Interviewer: The target is the exodeoxyribonuclease 7 small subunit from Myxococcia: MGQHQSPQTFDESTASFEQVLERLQGVVERLESGELKLEESLAAFEEGIRLARAGERRLDEVERRVEQLLSSGDTLETRALVEKEP

The starting design is a 64-residue minibinder: MKITLETLDRIYEEWLEREKEWIRRYEEARDEEDEISDERFERRRRFNQLALRKIRIMKRKLAQ

Modelled complex:
Amino acid sequence: MGQHQSPQTFDESTASFEQVLERLQGVVERLESGELKLEESLAAFEEGIRLARAGERRLDEVERRVEQLLSSGDTLETRALVEKEP
Amino acid sequence: MKITLETLDRIYEEWLEREKEWIRRYEEARDEEDEISDERFERRRRFNQLALRKIRIMKRKLAQ
């Protein structure tokens, strides 16, 4: 039985942090399963690199907002505004 | 990017340095704000662990 795979193009630049995290976990599980040949592992690993960078950017955006509010001296509510709402 | 043991070592070190910096900043904020959301810390920690784990797995595959 093959592992599930996502034939759709996943756009890391628009995905939420939760979607990125879920997909990254899937990459790790596939790599660890031992079912992938080396070439497939390289492709999955490259996807994992993009996911890790996308997730890092989402976290850095939230963290930058929190630090900006803390340096202003406000009592900060740490709501998750990670989706980059317009 | 070429996936070699050398590039994997470099990427792994870069992620470790970013994680160390983030932990240090979190510790500073925690001392001042106390009950900062443990959920937020845990989510980022899990993300960082997954990012590092994929590199370790790939290194093992290339070494075998």
């Amino acid at each position: 039985m093959g592992q599930h795979q996502s034939p759709q193009t996943f756009d890391e630049s628009t995905a939420s942090f939760e979607q990125v995290l879920e997909r990254l976990q899937g990459v790790v599980e596939r790599l660890e399963s031992g079912e992938l040949k080396l070439e497939e592992s390289l492709a999955a690993f490259e996807e994992g690199i993009r996911l890790a960078r996308a997730g890092e950017r989402r976290l850095d955006e939230v963290e930058r907002r929190v630090e900006q509010l803390l340096s202003s001296g406000d009592t900060l509510e740490t709501r998750a505004l990670v989706e980059k709402e317009p | 990017m070429k996936i070699t043991l050398e590039t994997l070592d470099r990427i792994y070190e870069e992620w470790l340095e970013r994680e160390k910096e983030w932990i240090r900043r979190y510790e500073e904020a925690r001392d001042e704000e106390d009950e900062i959301s443990d959920e937020r810390f845990e989510r980022r920690r899990r993300f960082n662990q997954l990012a590092l784990r994929k590199i370790r797995i790939m290194k093992r595959k290339l070494a075998q």

Where do they meet?

Designer: The binder's two helices lie against a largely helical site, where hydrophobic target residues such as Phe17, Leu21, Phe45 and Ile49 are bordered by acidic ones, including Glu32, Glu56 and Glu63. All structures and outcomes here are computed, not measured. Each trial builds on the reference, the best design so far.

Interviewer: Which way does binding move with L62W, near the binder's C-terminus?

Designer: Predicted binding deteriorates sharply. Leu62 only grazes the target's Leu38, and with tryptophan there is no reliable bound structure. The large ring may not fit this edge.

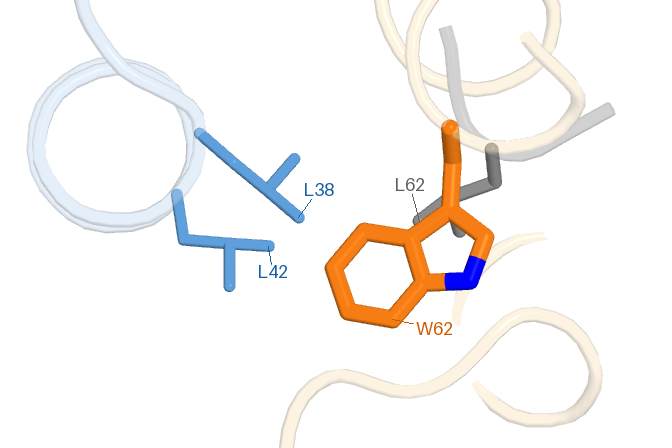
L62W beside target Leu38 and Leu42, with the old side chain gray, the new one orange and target residues blue. In every panel, a dashed line is a polar contact in that particular model; the description keeps to bonds found in a majority of the models.

Interviewer: Does I11L, in helix 1, make the binder less sticky?

Designer: No, it is predicted to be stickier. Ile11 hardly reaches the target's Ile49, whereas leucine rests against it, probably because it branches farther from the backbone. Leu11 joins the reference.

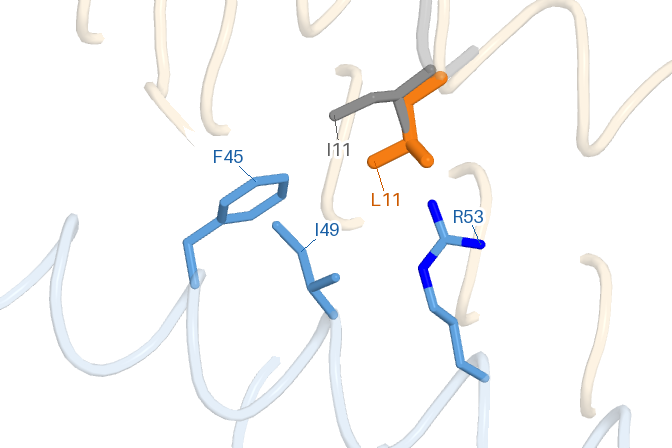
I11L with target Phe45, Ile49 and Arg53.

Interviewer: What happens to affinity with R44Y, in helix 2?

Designer: Predicted affinity falls steeply. Arg44 lies against the target's Leu59 and forms a salt bridge with Glu63. Tyrosine cannot supply that charge, and the variant finds no convincing placement.

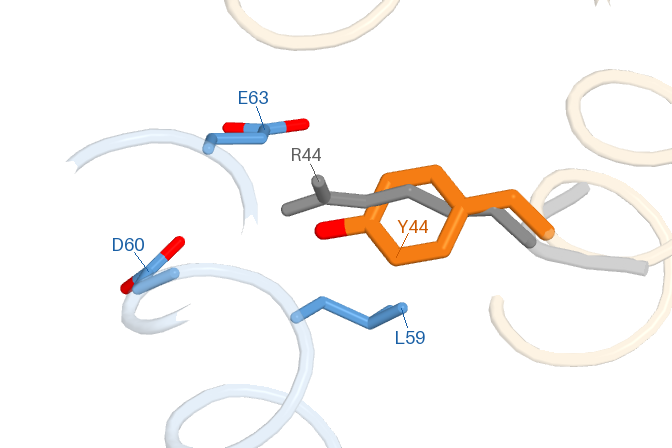
R44Y laid onto the earlier design's pose, with target Leu59, Asp60 and Glu63.

Interviewer: And R18N, in helix 1, together with R44Q?

Designer: Modelled binding is far weaker, with no dependable pose. These arginines pair with the target's Glu56 and Glu63, respectively. Shorter, neutral amides cannot form salt bridges, though the effects of the two changes are inseparable.

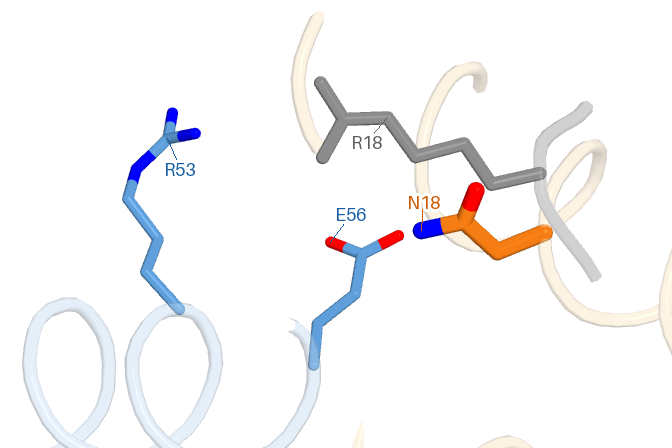
R18N laid onto the earlier design's pose, with target Arg53 and Glu56.

Interviewer: Is it less sticky with E39R and K54A, both in helix 2?

Designer: No, the prediction is stickier, and both are kept. Position 39 has no lasting target contact either way. Lys54 lies against the target's Phe45, Gly48 and Ile49, while alanine touches only Phe45. Removing a charge from that greasy patch may help, but neither change is tested alone.

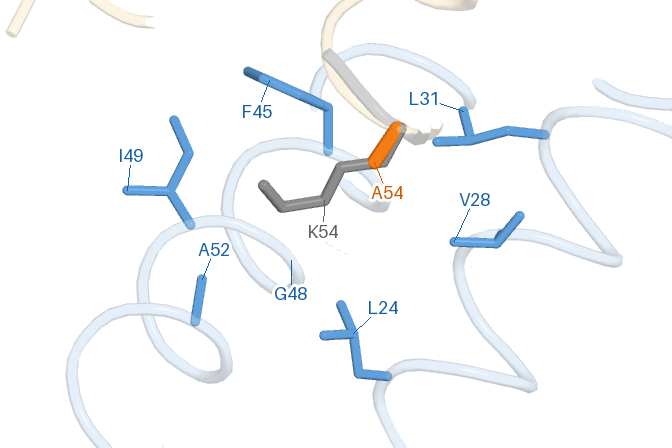
K54A among target residues including Phe45, Gly48 and Ile49.

Interviewer: What about affinity with R18K plus R44Y?

Designer: It is expected to hold about steady, so neither is kept. Lys18 preserves the bridge to the target's Glu56, though it sits near the like-charged target Arg53. Tyr44 keeps Leu59 but loses bridges to Asp60 and Glu63. The binder's Glu14 gains one to target Arg53, which may compensate, but the contacts don't fully explain why tyrosine is tolerated here.

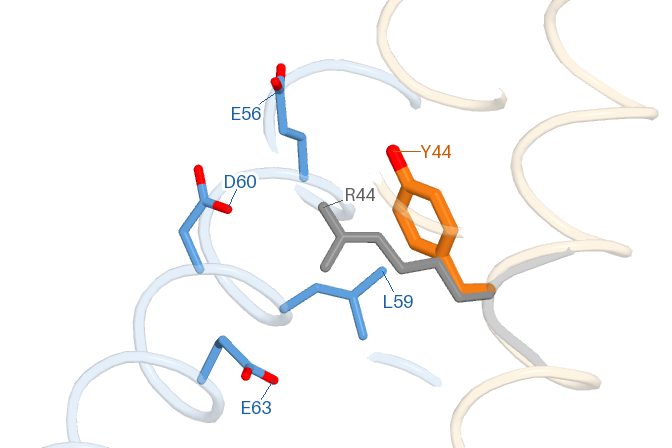
R44Y with target Glu56, Leu59, Asp60 and Glu63.

Interviewer: How does binding respond to R53A and M58L, in helix 2?

Designer: It deteriorates greatly in the prediction. The binder's Arg53 covers the target's Val28 and pairs with Glu32, whereas alanine just brushes Val28. Leu58 retains methionine's partners, Ser41, Leu42 and Phe45. The lost bridge is a plausible cause, though leucine's shape could also matter.

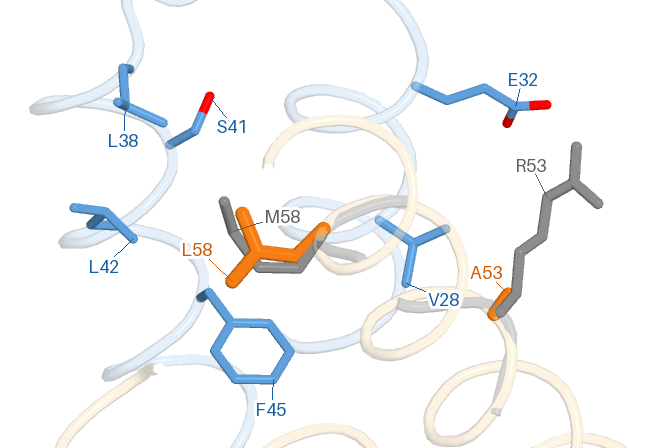
M58L and R53A with target Val28, Glu32, Ser41, Leu42 and Phe45.

Interviewer: Do F47Y and M58I, on the same helix, reduce stickiness?

Designer: Yes, it is predicted to be much less sticky. Phe47 nestles among the target's Phe17, Leu21, Leu24, Ala52 and Gly55. Tyrosine hydrogen-bonds to the Phe17 backbone and reaches Val20 and Leu59, but leaves Leu24 and Glu56. Ile58 keeps methionine's partners. The hydroxyl may unsettle a hydrophobic pocket, or branching at 58 may fit poorly.

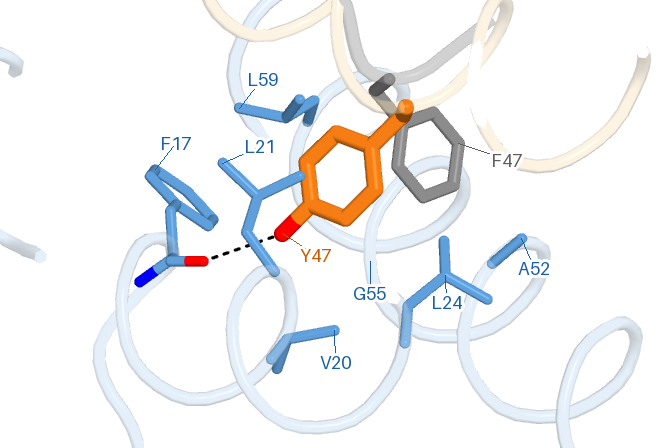
F47Y with target Phe17, Val20, Leu21, Leu24, Ala52, Gly55 and Leu59.

Interviewer: What does I3W, in the N-terminal loop, do to affinity?

Designer: Computed affinity is roughly level. Tryptophan still touches the target's Phe45 and Glu46, giving up Leu42 and adding a hydrogen bond to Glu46. It looks like an even trade, and Ile3 stays.

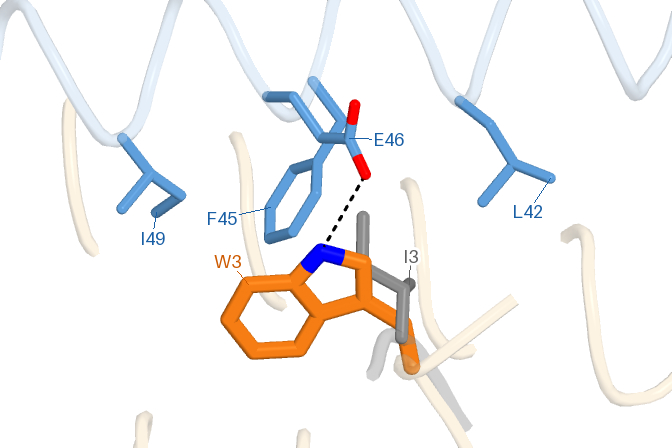
I3W with target Leu42, Phe45, Glu46 and Ile49.

Interviewer: Which direction for M1F with L62F, at opposite ends of the binder?

Designer: Sharply downward for predicted binding. Phe1 loses methionine's faint contacts with the target's Ile49 and Arg53. Phe62 settles on Leu42, while the binder's Lys61 loses hold of target Leu31. As with tryptophan, a ring at 62 may disturb this end, though M1F could contribute.

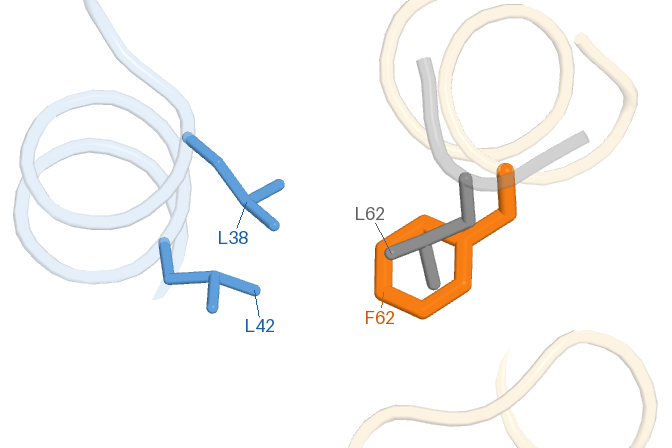
L62F with target Leu38 and Leu42.

Interviewer: Is it less sticky with R40F and L50R, in helix 2?

Designer: Yes, far less, by prediction. Phe40 exchanges the target's Val82 for Leu59, Val62 and Glu63. Leu50 rests on Leu24, Gln25 and Val28; arginine loses Val28, reaches Leu21 and hydrogen-bonds to Gln25. Placing a charge among those leucines may be costly, but R40F could share the blame.

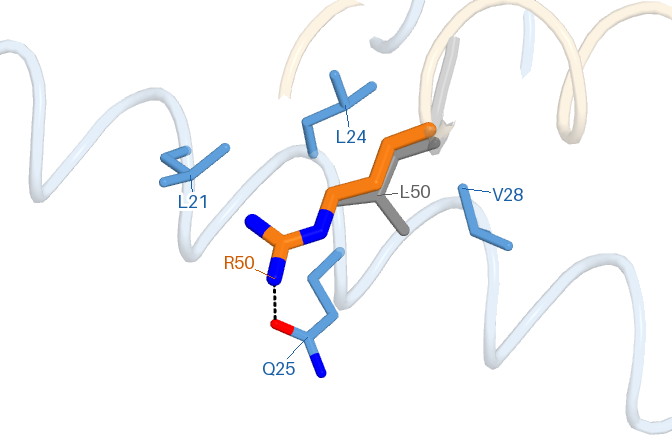
L50R with target Leu21, Leu24, Gln25 and Val28.

Interviewer: And affinity with R18K alone?

Designer: It essentially holds steady in the model. Lysine maintains the salt bridge to the target's Glu56, suggesting either positive side chain serves. The reference keeps Arg18.

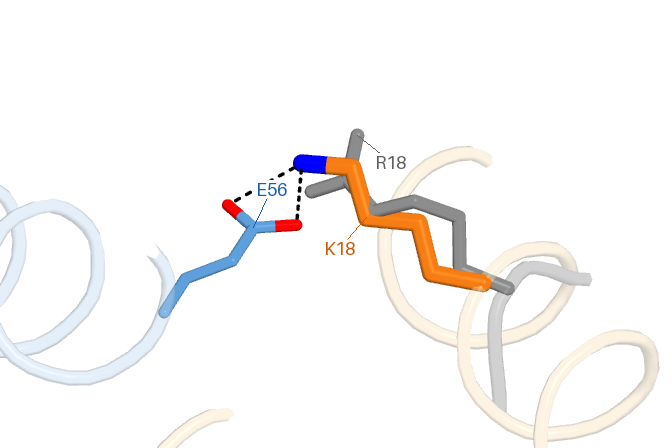
R18K with target Glu56.

Interviewer: Where does binding go with I36G and I57N, in helix 2?

Designer: Predicted binding improves, and both enter the reference. Gly36 gives up isoleucine's contacts with the target's Arg79, Val82 and Glu83. Asn57 stays against Leu31 and Glu32 and adds a hydrogen bond to Glu32, which suits this polar rim. The binder's Trp22 also gains a hydrogen bond to Glu63, and Arg44 a bridge to Glu56. Either change could be responsible.

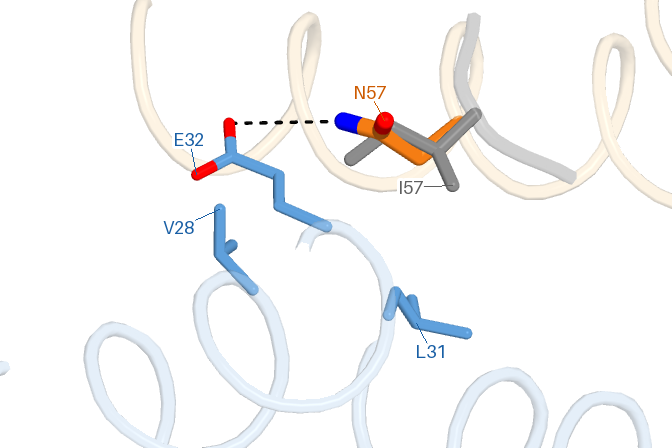
I57N with target Val28, Leu31 and Glu32.

Interviewer: Does I3V cost any stickiness?

Designer: No, it is predicted to be about equally sticky. The smaller valine loses the target's Glu46 but still covers Leu42 and Phase-matched neighbour Phe45, which seems sufficient. Ile3 remains.

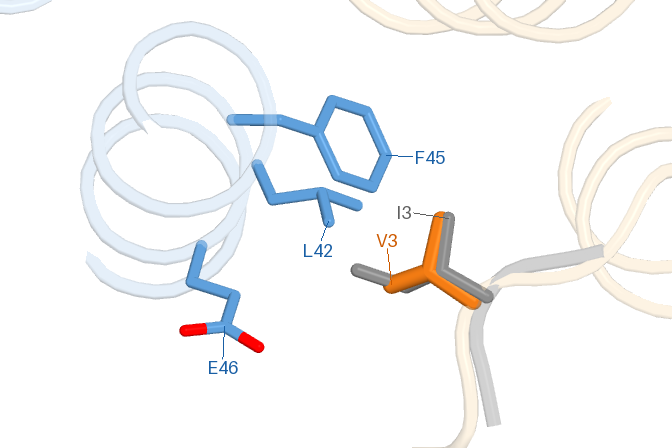
I3V with target Leu42, Phe45 and Glu46.

Interviewer: What happens to affinity with R18K and R44Y on this reference?

Designer: Predicted affinity falls. Lys18 keeps its bridge, but Arg44 now pairs with the target's Glu56, Asp60 and Glu63, and tyrosine retains only the Leu59 contact. Since R18K alone was neutral earlier, position 44 is the likelier cause. Its cost evidently depends on the surrounding design.

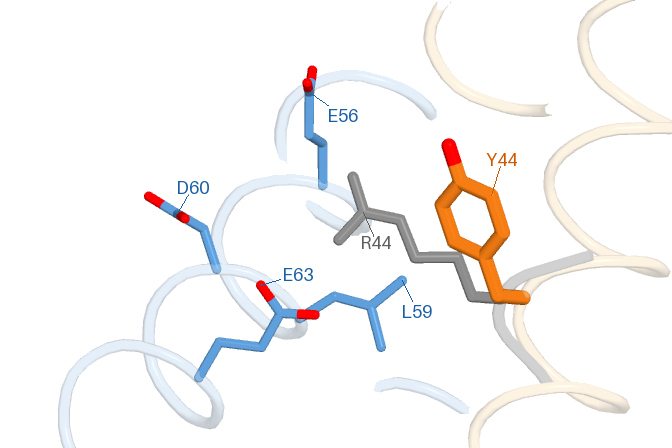
R44Y with target Glu56, Leu59, Asp60 and Glu63.

Interviewer: How does binding shift with D34S, in the connecting loop, and R43Q, in helix 2?

Designer: Modelled binding deteriorates. Position 34 has no consistent target contact, and Gln43 touches the target's Phe17 just as arginine does. The binder's Trp22 loses Glu63 and Arg40 loses Val66, but the local contacts offer no clear explanation.

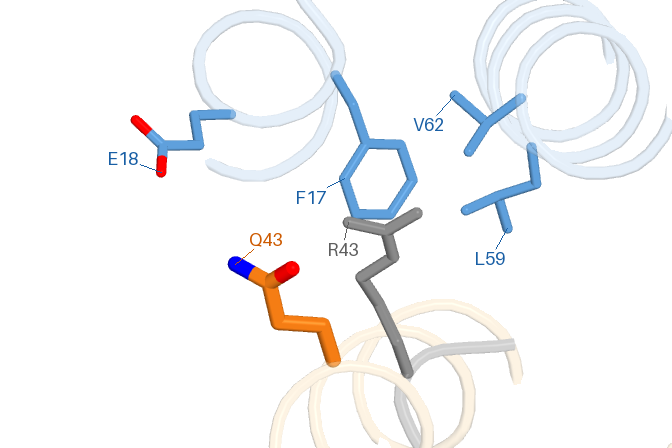
R43Q with target Phe17, Glu18, Leu59 and Val62.

Interviewer: Which design comes out best?

Designer: The one carrying I11L, I36G, E39R, K54A and I57N. It has a confidently modelled interface and is predicted to bind far better than the start: MKITLETLDRLYEEWLEREKEWIRRYEEARDEEDEGSDRRFERRRRFNQLALRAIRNMKRKLAQ

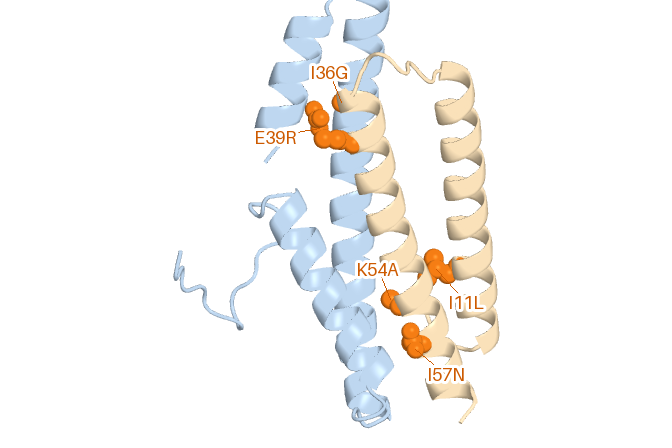
The final complex, with the target pale blue, the binder pale orange and side chains that differ from the start as orange spheres.

Interviewer: So what does this target want from a binder?

Designer: The predictions favor a hydrophobic center with charged and polar edges. The binder's Phe47 fills the pocket around target Phe17, Leu21 and Leu24, with Leu50 alongside. Met58 and a small Ala54 cover target Phe45, and Leu11 meets Ile49. Binder position 3 accepts hydrophobic side chains of quite different sizes.

Around that center, they favor arginine or lysine at 18 for the target's Glu56, arginine at 44 for the acidic cluster, and Arg53 and Asn57 for Glu32. They argue against aromatic rings at 62 and, in most settings, losing the charge at 44. Tyrosine at 47, arginine at 50, alanine at 53 and branched residues at 58 also look risky, although that evidence comes only from paired changes.